# Sequence determinants of a minibinder interface on a ribosomal subunit interface protein

The surface covered by the binder was the edge of a small mixed fold: a loop running from V8 to D13, neighbouring strand residues (H6, K42 to N45, A50, K52, E55), the turn at G48, and a short stretch at S73, F74 and E75. It offered greasy patches (V8, F10, L43), acidic loop residues (D11, D13) and the positive charges of K42 and K52. The target was the ribosomal subunit interface protein from Bacteroidota, possibly a single domain of it.

Target sequence: MKVQMHSVHFDADQKLLDFIQKRLDKLETFYDRVTEGEVILKLNNKDGIANKTVEIKLLVPGATLFSQEDAPSFEAAADAASESLKRQITKHKEKILAH

The binder was a 63-residue minibinder with three helices.

Starting design: PPPSELEQYDRVFATLSGRTRRRLRRVMTRLANDRPVSPADQRFFVRVEREMDRRLRALRAAQ

A model of the two together, with the target as the first chain:
């Protein structure tokens, strides 16, 4: 899927961006109606130690889905956000089919 | 709601000196990519991020 990634005041390396892209491509295989994604990568300085935040927005027919997760690594945060989005996609499908 | 949190963070970041912004960005890039930072840079990051967090809270309280 087409994904725009934004890192807030730092340069994320390509390995991290590729990891996130692969996770979102797996969501597209789960639900092929996802059209676009937007990812925001942030550092959250909690207790003086950097913590990582991933926000993901997905465009689907009739809705925008959103997840925000914090974790010790961006990879872990992205995995948690992907799982949250899978649950939201399931609910979105059920809503469409029920009507 | 709109992504006003990012805009507020950008506003606070812009209040730092140019030297502080450049050093902070360099340190943040290393931390984000799990690369080592010197003890001096680690103390710098903690100090500046605490100050930014204070300014961010003050900005939000004024809204």

Structures and binding effects alike were computed, the effects by scoring model-generated interfaces; nothing was measured. In the starting model, binder helix 1 lay against V8 and H9, helix 2 followed the acidic loop, and helix 3 covered N45, G48 and A50. Each mutant was compared with the incumbent, the best design so far.

## 1. N33L + F45M

Binding was evaluated for N33L + F45M, which was predicted to hurt binding badly. In the incumbent, N33 on helix 2 hydrogen-bonded to the backbone of target D11 and D13, while F45 on helix 3 packed against N45 and A50. The mutant gave no trustworthy pose, so its contacts could not be read. Leucine cannot form N33's side-chain hydrogen bonds, which may have contributed, but the two substitutions were not separated. The starting design remained the incumbent.

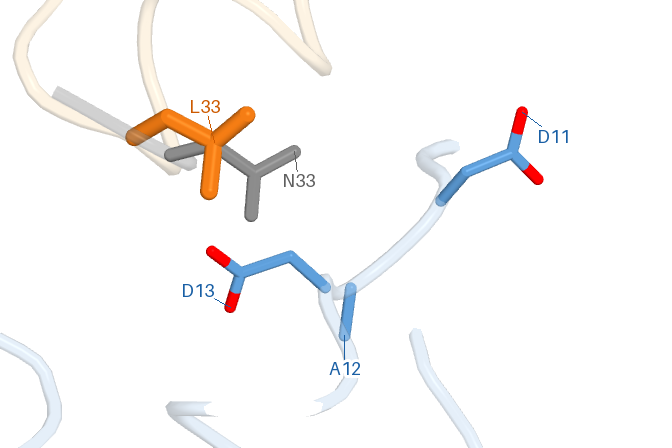
Close-up of N33L near target residues D11, A12 and D13, with the old side chain in gray, the new one in orange and the target in blue. Dashes in these pictures mark polar contacts in a single prediction; some don't hold up in repeat predictions, and the text doesn't count them.

## 2. R11L + M28K

Consider R11L + M28K, which was predicted to improve binding by a large margin. Residue 11, on helix 1, had no steady target contact before or after. On helix 2, M28 had packed on H9 and L43; K28 kept only L43. Elsewhere, R25 reached F10, L31 reached L43, and R35 formed a salt bridge with D13. That pairing of opposite charges may have helped, although the pair left each substitution's share open. Both were carried forward.

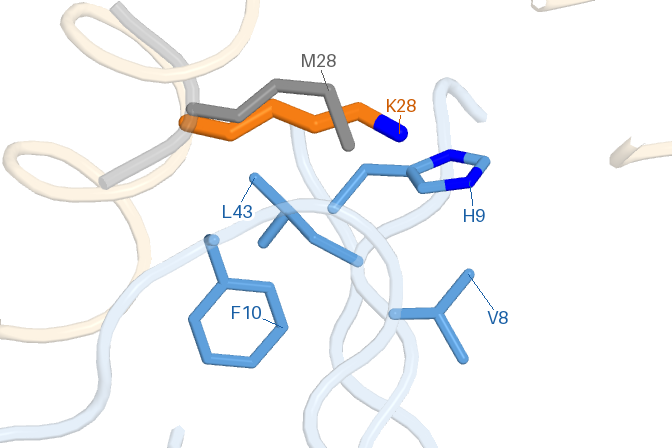
Close-up of M28K with target residues V8, H9, F10 and L43.

## 3. L31D

L31D had a clear consequence for complex formation with the target: a predicted loss. L31, on helix 2, had packed on L43 while its backbone hydrogen-bonded to K52. D31 still touched L43 and gained a salt bridge with K52, but the salt bridge from D34 to that same lysine disappeared, as did F45's contact with L43. A charged side chain probably suited the greasy L43 less well than leucine did. L31 was retained.

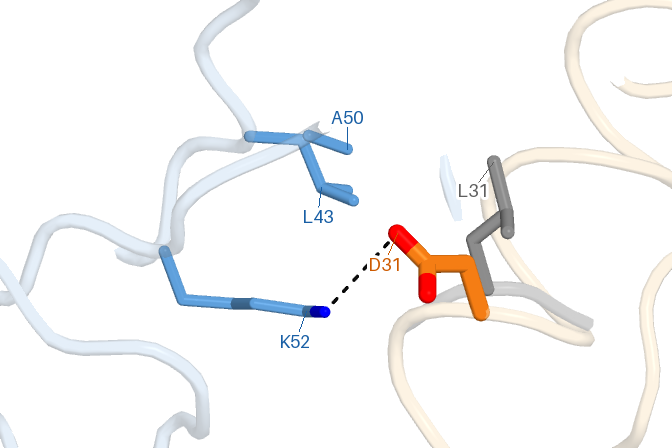
Close-up of L31D with target residues L43, A50 and K52.

## 4. L31I

Binding to the target under L31I was predicted to be preserved, with no meaningful change. I31 kept both the packing on L43 and the backbone hydrogen bond to K52. K28 gained contact with H9, while helix 3 lost some contacts, including V46 with G48 and E49 with N45. Isoleucine is about as large and as greasy as leucine, which probably explains the tie. The incumbent kept L31.

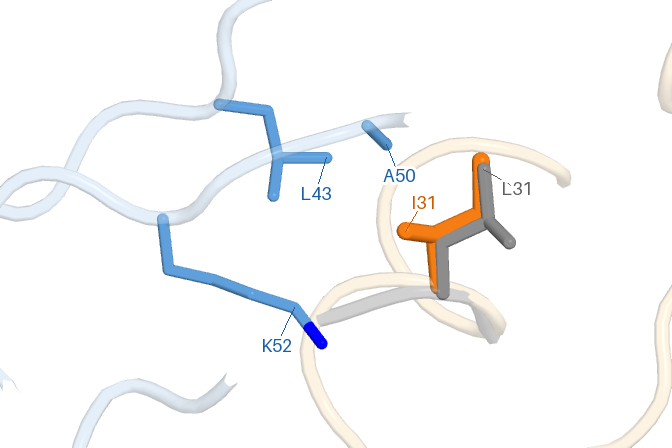
Close-up of L31I with target residues L43, A50 and K52.

## 5. V46T

What V46T did, basically, was reduce predicted binding. V46, on helix 3, had packed on G48 in the target's turn. T46 made no steady contact there, and nearby Q42 lost its hydrogen bond to the G48 backbone. Threonine is similar in size to valine but more polar, so the loss of greasy character may have mattered. V46 stayed.

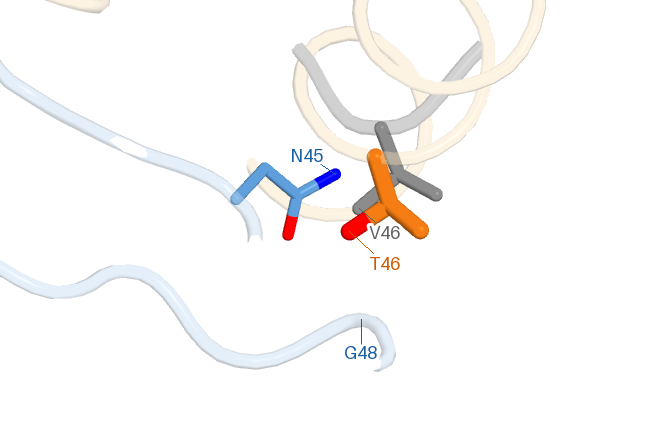
Close-up of V46T with target residues N45 and G48.

## 6. K28P + E49D

The K28P + E49D mutant, modelled in complex with the target, was seemingly a far weaker binder. K28 had packed on L43 from helix 2, and E49 on N45 from helix 3. The prediction did not settle on a dependable complex, so the new contacts were unknown. Proline commonly disrupts helices, a likely problem at position 28, though the accompanying E49D prevented a firm assignment. Neither substitution was kept.

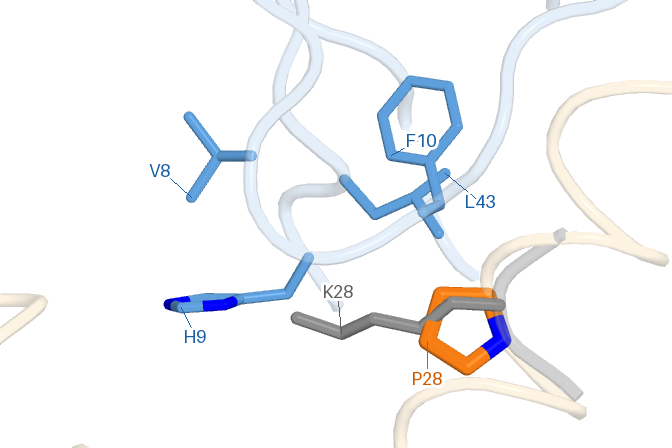
Close-up of K28P with target residues V8, H9, F10 and L43.

## 7. R25A + L31G

Binding was evaluated for R25A + L31G, which was predicted to weaken it. R25, on helix 2, had packed on H9 and F10 and paired with D11; A25 made only faint contact with H9 and F10. G31 kept the backbone hydrogen bond to K52 but lost the packing on L43. Both replacements removed side-chain bulk, a plausible cause of the loss, but their effects were not separated. The incumbent was unchanged.

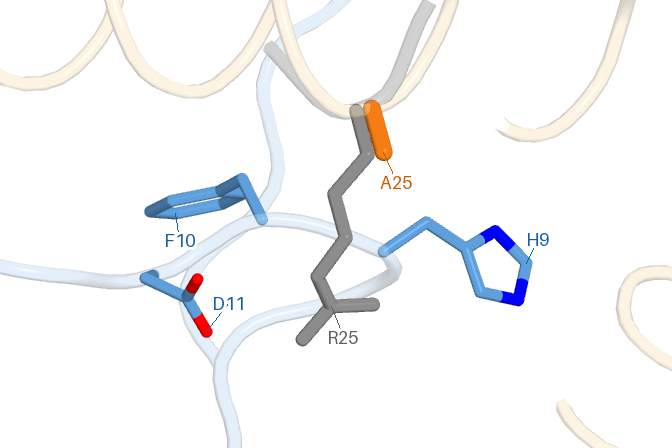
Close-up of R25A with target residues H9, F10 and D11.

## 8. E49M

Consider E49M, which was predicted to improve binding. E49, on helix 3, had packed on target N45; M49 packed on both N44 and N45. On helix 1, L6 gained contact with H6, and E5 formed a salt bridge with K42 while also coming near the like-charged E55. Methionine's uncharged side chain probably packed more readily here than glutamate. M49 was carried forward.

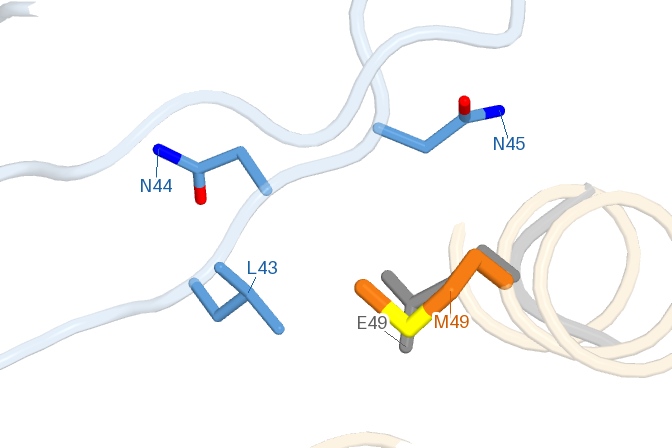
Close-up of E49M with target residues L43, N44 and N45.

## 9. V46H + M49Q

V46H + M49Q had its own consequence for complex formation with the target: a predicted loss. H46 kept contact with G48 and added packing and a hydrogen bond to N45. Q49 kept N45 but lost N44, and the salt bridge from E5 to K42 vanished. The new polar contact evidently did not compensate, perhaps because both replacements were more polar than the residues they displaced. V46 and M49 stayed.

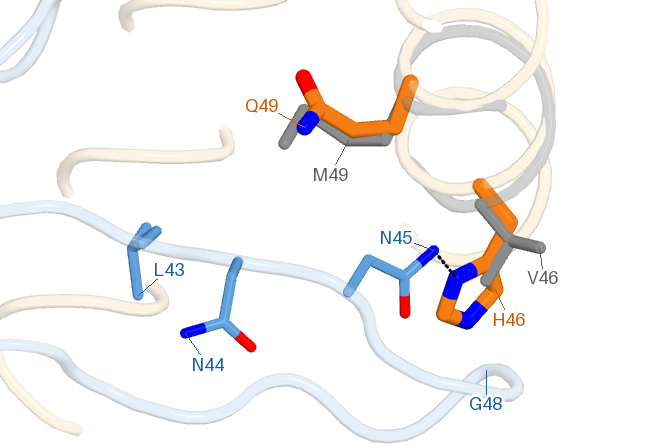
Close-up of V46H and M49Q with target residues L43, N44, N45 and G48.

## 10. A32M

Binding to the target under A32M was predicted to be severely impaired. A32, on helix 2, had packed on F10 and F74. M32 touched these and also L43 and K52, so its own contacts did not explain the result. The L31 backbone hydrogen bond to K52 and L6's contact with H6 were lost, which suggests that the larger side chain fitted only at its neighbours' expense. A32 was retained.

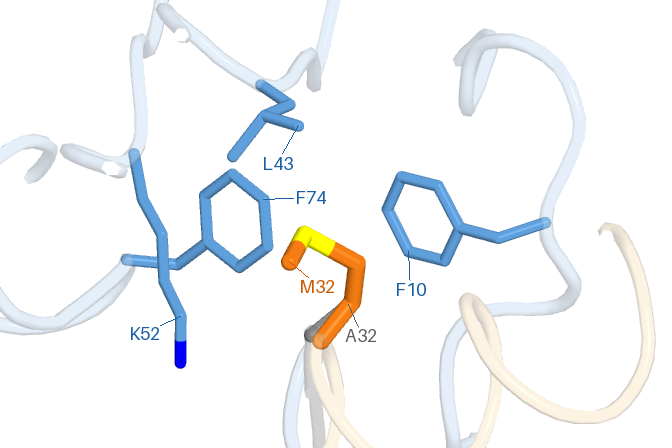
Close-up of A32M with target residues F10, L43, K52 and F74.

## 11. R25Y + D34E

What R25Y + D34E did, basically, was boost predicted binding. R25 had packed on H9 and F10 and formed a salt bridge with D11. Y25 packed on all three and replaced the salt bridge with a hydrogen bond to D11. In the loop after helix 2, E34 lost D34's salt bridge with K52 but remained near the like-charged E75. Tyrosine's aromatic ring probably suited H9 and F10. Both substitutions were carried forward, their shares still unresolved.

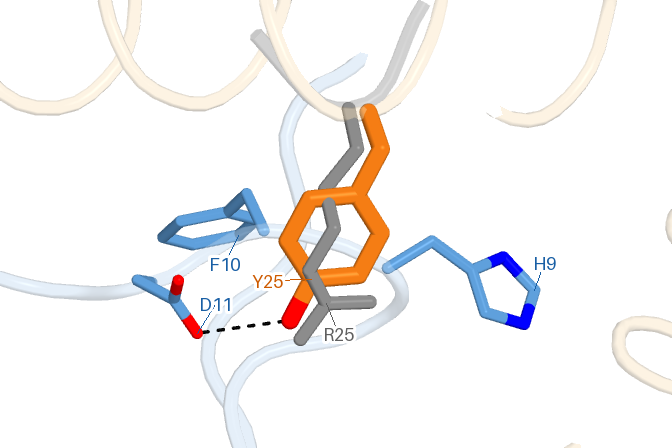
Close-up of R25Y with target residues H9, F10 and D11.

## 12. E34D

The E34D mutant, modelled in complex with the target, was seemingly no different as a binder. D34 regained the salt bridge with K52 but, like E34, sat near E75. The two acids carry the same charge, and the choice between them appeared to matter little. By inference, most of the preceding gain came from R25Y. The incumbent kept E34.

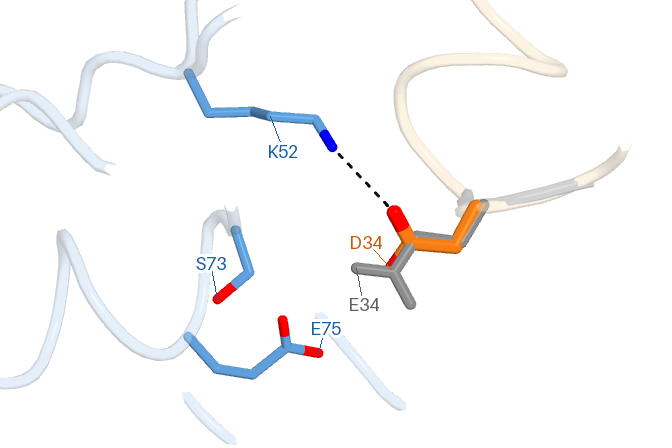
Close-up of E34D with target residues K52, S73 and E75.

## 13. A32I + E34T

Binding was evaluated for A32I + E34T, which was predicted to hurt it severely. A32 had packed on F10, and E34 had sat near E75. No reliable pose emerged, so the contacts offered no explanation. Isoleucine is much bulkier than alanine, and crowding at position 32 is a reasonable suspicion, but E34T changed at the same time. Neither substitution was adopted.

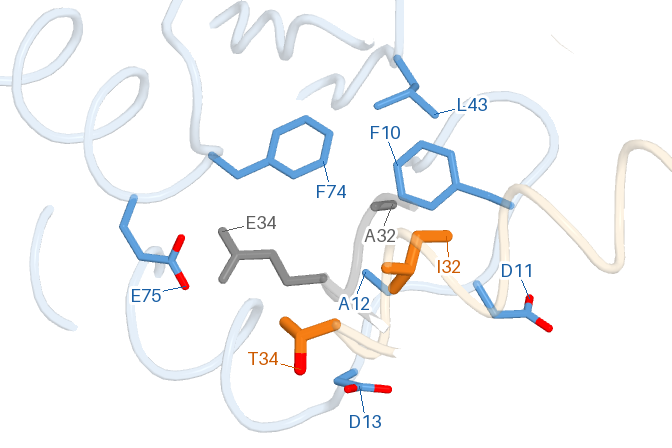
A32I and E34T laid onto the earlier design's pose, with target residues F10, D11, A12, D13, L43, F74 and E75.

## 14. K28M

Consider K28M, which was predicted to worsen binding. In the incumbent, K28 hydrogen-bonded to the backbone of V8 and packed on F10 and L43. M28 kept L43 and gained H9, but lost F10 and the hydrogen bond. L6 also lost H6, and F45 lost L43. Methionine's side chain cannot replace lysine's hydrogen bond, a probable part of the cost. K28 stayed.

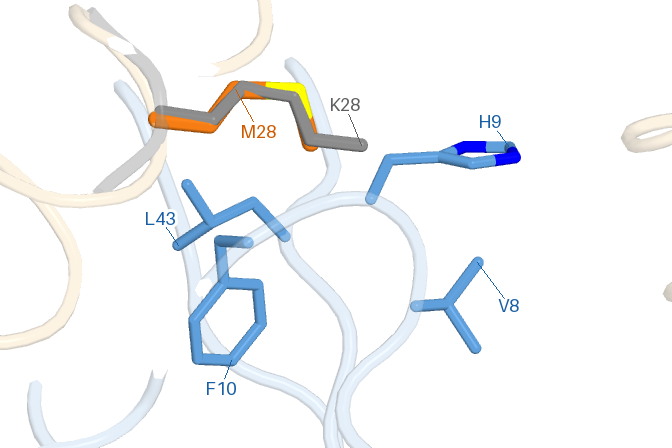
Close-up of K28M with target residues V8, H9, F10 and L43.

## 15. Y9F + K28M

For Y9F + K28M, the consequence for complex formation with the target was a large predicted loss. F9, on helix 1, still packed on V8 and added H9, yet M28 now made only slight contact with its surroundings. Q42's hydrogen bond to the G48 backbone and F45's contact with N45 also went. K28M alone had cost less, so Y9F probably added to the damage, perhaps through the loss of tyrosine's polar hydroxyl. Both original residues were kept.

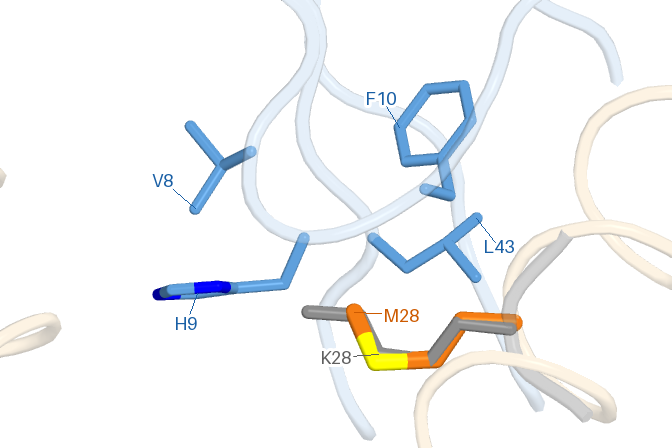
Close-up of K28M, from the mutant that also carried Y9F, with target residues V8, H9, F10 and L43.

## 16. K28F

Binding to the target under K28F was predicted to be severely impaired. The substitution replaced the lysine that bonded to the V8 backbone and packed on F10 and L43. No credible pose was obtained, so the fate of those contacts was unknown. Phenylalanine lacks lysine's charge and hydrogen-bonding ability, which may explain the loss. K28 remained.

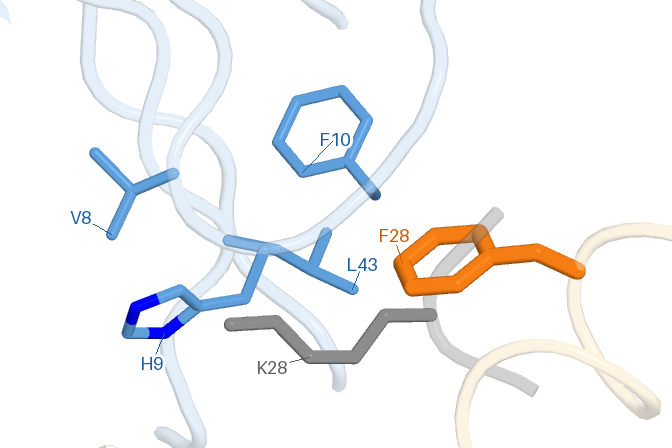
K28F laid onto the earlier design's pose, with target residues V8, H9, F10 and L43.

## 17. L6A + Y25K

What L6A + Y25K did, basically, was reduce predicted binding by a large margin. L6, on helix 1, had packed on H6 and V8; A6 made no steady contact. K25 formed a salt bridge with D11 and still packed on F10, but lost H9. The smaller side chain at position 6 and the missing aromatic ring at 25 may both have hurt, though their effects could not be separated. The incumbent kept L6 and Y25.

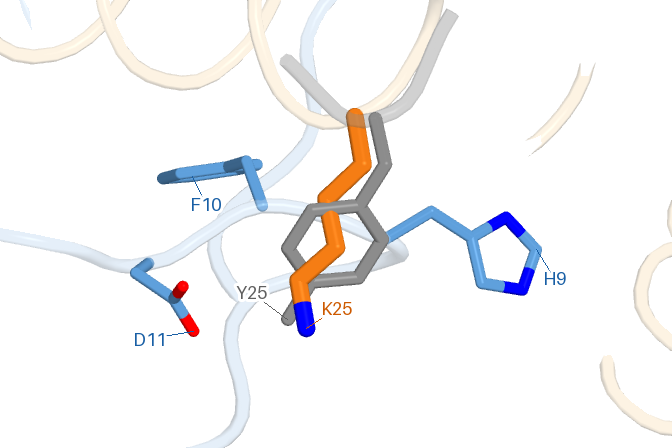
Close-up of Y25K with target residues H9, F10 and D11.

## 18. Y9K + N33D

The Y9K + N33D mutant, modelled in complex with the target, was seemingly a far weaker binder. Y9 had packed on V8, and N33 had hydrogen-bonded to the backbone of D11 and D13. The model supplied no dependable new contacts. D33 would have brought negative charge to an already acidic loop, a likely source of repulsion, but the contribution of Y9K was not isolated. Neither substitution was kept.

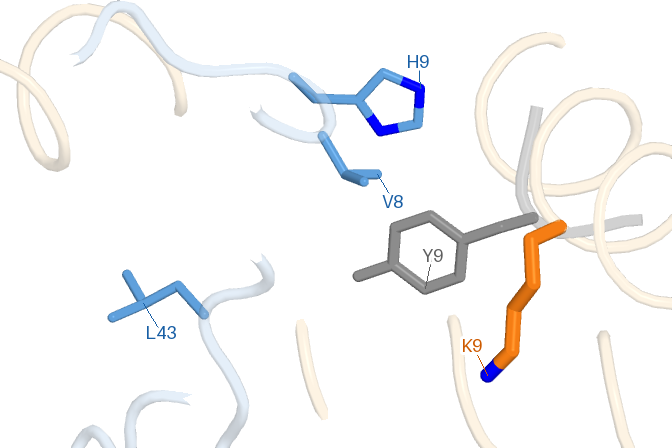
Y9K laid onto the earlier design's pose, with target residues V8, H9 and L43.

## 19. F13Q + E34Q

Binding was evaluated for F13Q + E34Q, which was predicted to hurt it severely. Q13, on helix 1, still packed on H9, and Q34 replaced a like-charge approach to E75 with a hydrogen bond. However, K28 lost both its hydrogen bond to the V8 backbone and its contact with F10, and L6 lost H6. Losing the aromatic ring at position 13 may have contributed, but the pair hid the cause. The incumbent stood.

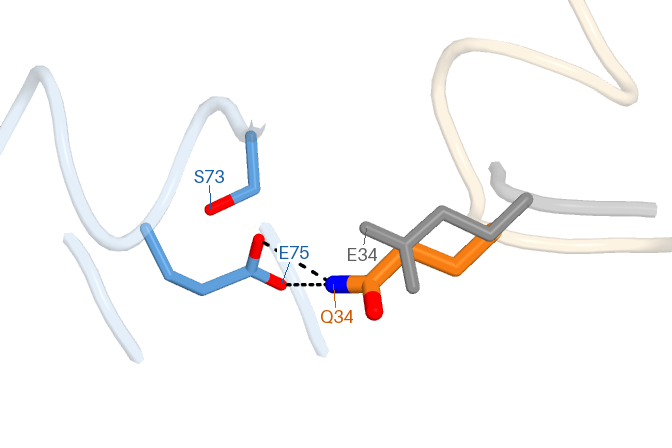
Close-up of E34Q with target residues S73 and E75.

## The resulting design

The best design overall was the mutant from section 11, which combined R11L, M28K, E49M, R25Y and D34E. It was predicted to bind far better than the starting design, with a confidently modelled interface.

Final design: PPPSELEQYDLVFATLSGRTRRRLYRVKTRLANERPVSPADQRFFVRVMREMDRRLRALRAAQ

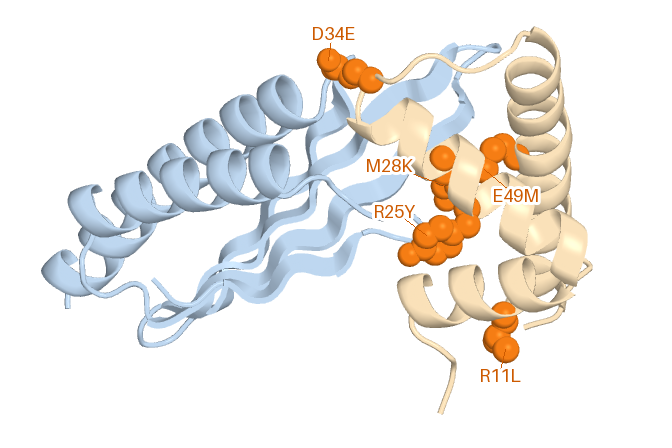
The whole final complex, with the target in pale blue, the binder in pale orange and the side chains that differ from the start shown as orange spheres.

## What this target wants from a binder

The predictions favoured a greasy and aromatic footing with polar groups placed at particular points. Position 28 gave the clearest lesson: lysine, bonded to the V8 backbone and packed on F10 and L43, was preferred to methionine or phenylalanine. Proline also failed there, though in a pair. At position 25, tyrosine against H9, F10 and D11 was favoured over arginine; alanine and lysine fared poorly, but only alongside other changes.

Position 31 needed a greasy side chain against L43. Leucine and isoleucine were equivalent, aspartate was worse, and glycine was worse in a pair. Position 32 favoured small alanine beside F10: methionine was strongly disfavoured, and isoleucine failed in combination. On helix 3, valine at 46 suited G48 better than threonine, and methionine at 49 suited N44 and N45 better than glutamate.

Other lessons were less certain, because the substitutions came in pairs. L6, Y9, F13, N33 and F45 were best left alone, with N33 valued for its bonds to the backbone of the acidic loop. Aspartate and glutamate were interchangeable at 34. D10, T29, R35 and Q42 made polar contacts in the final model but were never varied.

The predictions thus advised against bulk at 32, polarity or charge facing L43, and the loss of lysine at 28. They also cautioned against counting contacts: A32M gained several and was still predicted to bind far worse.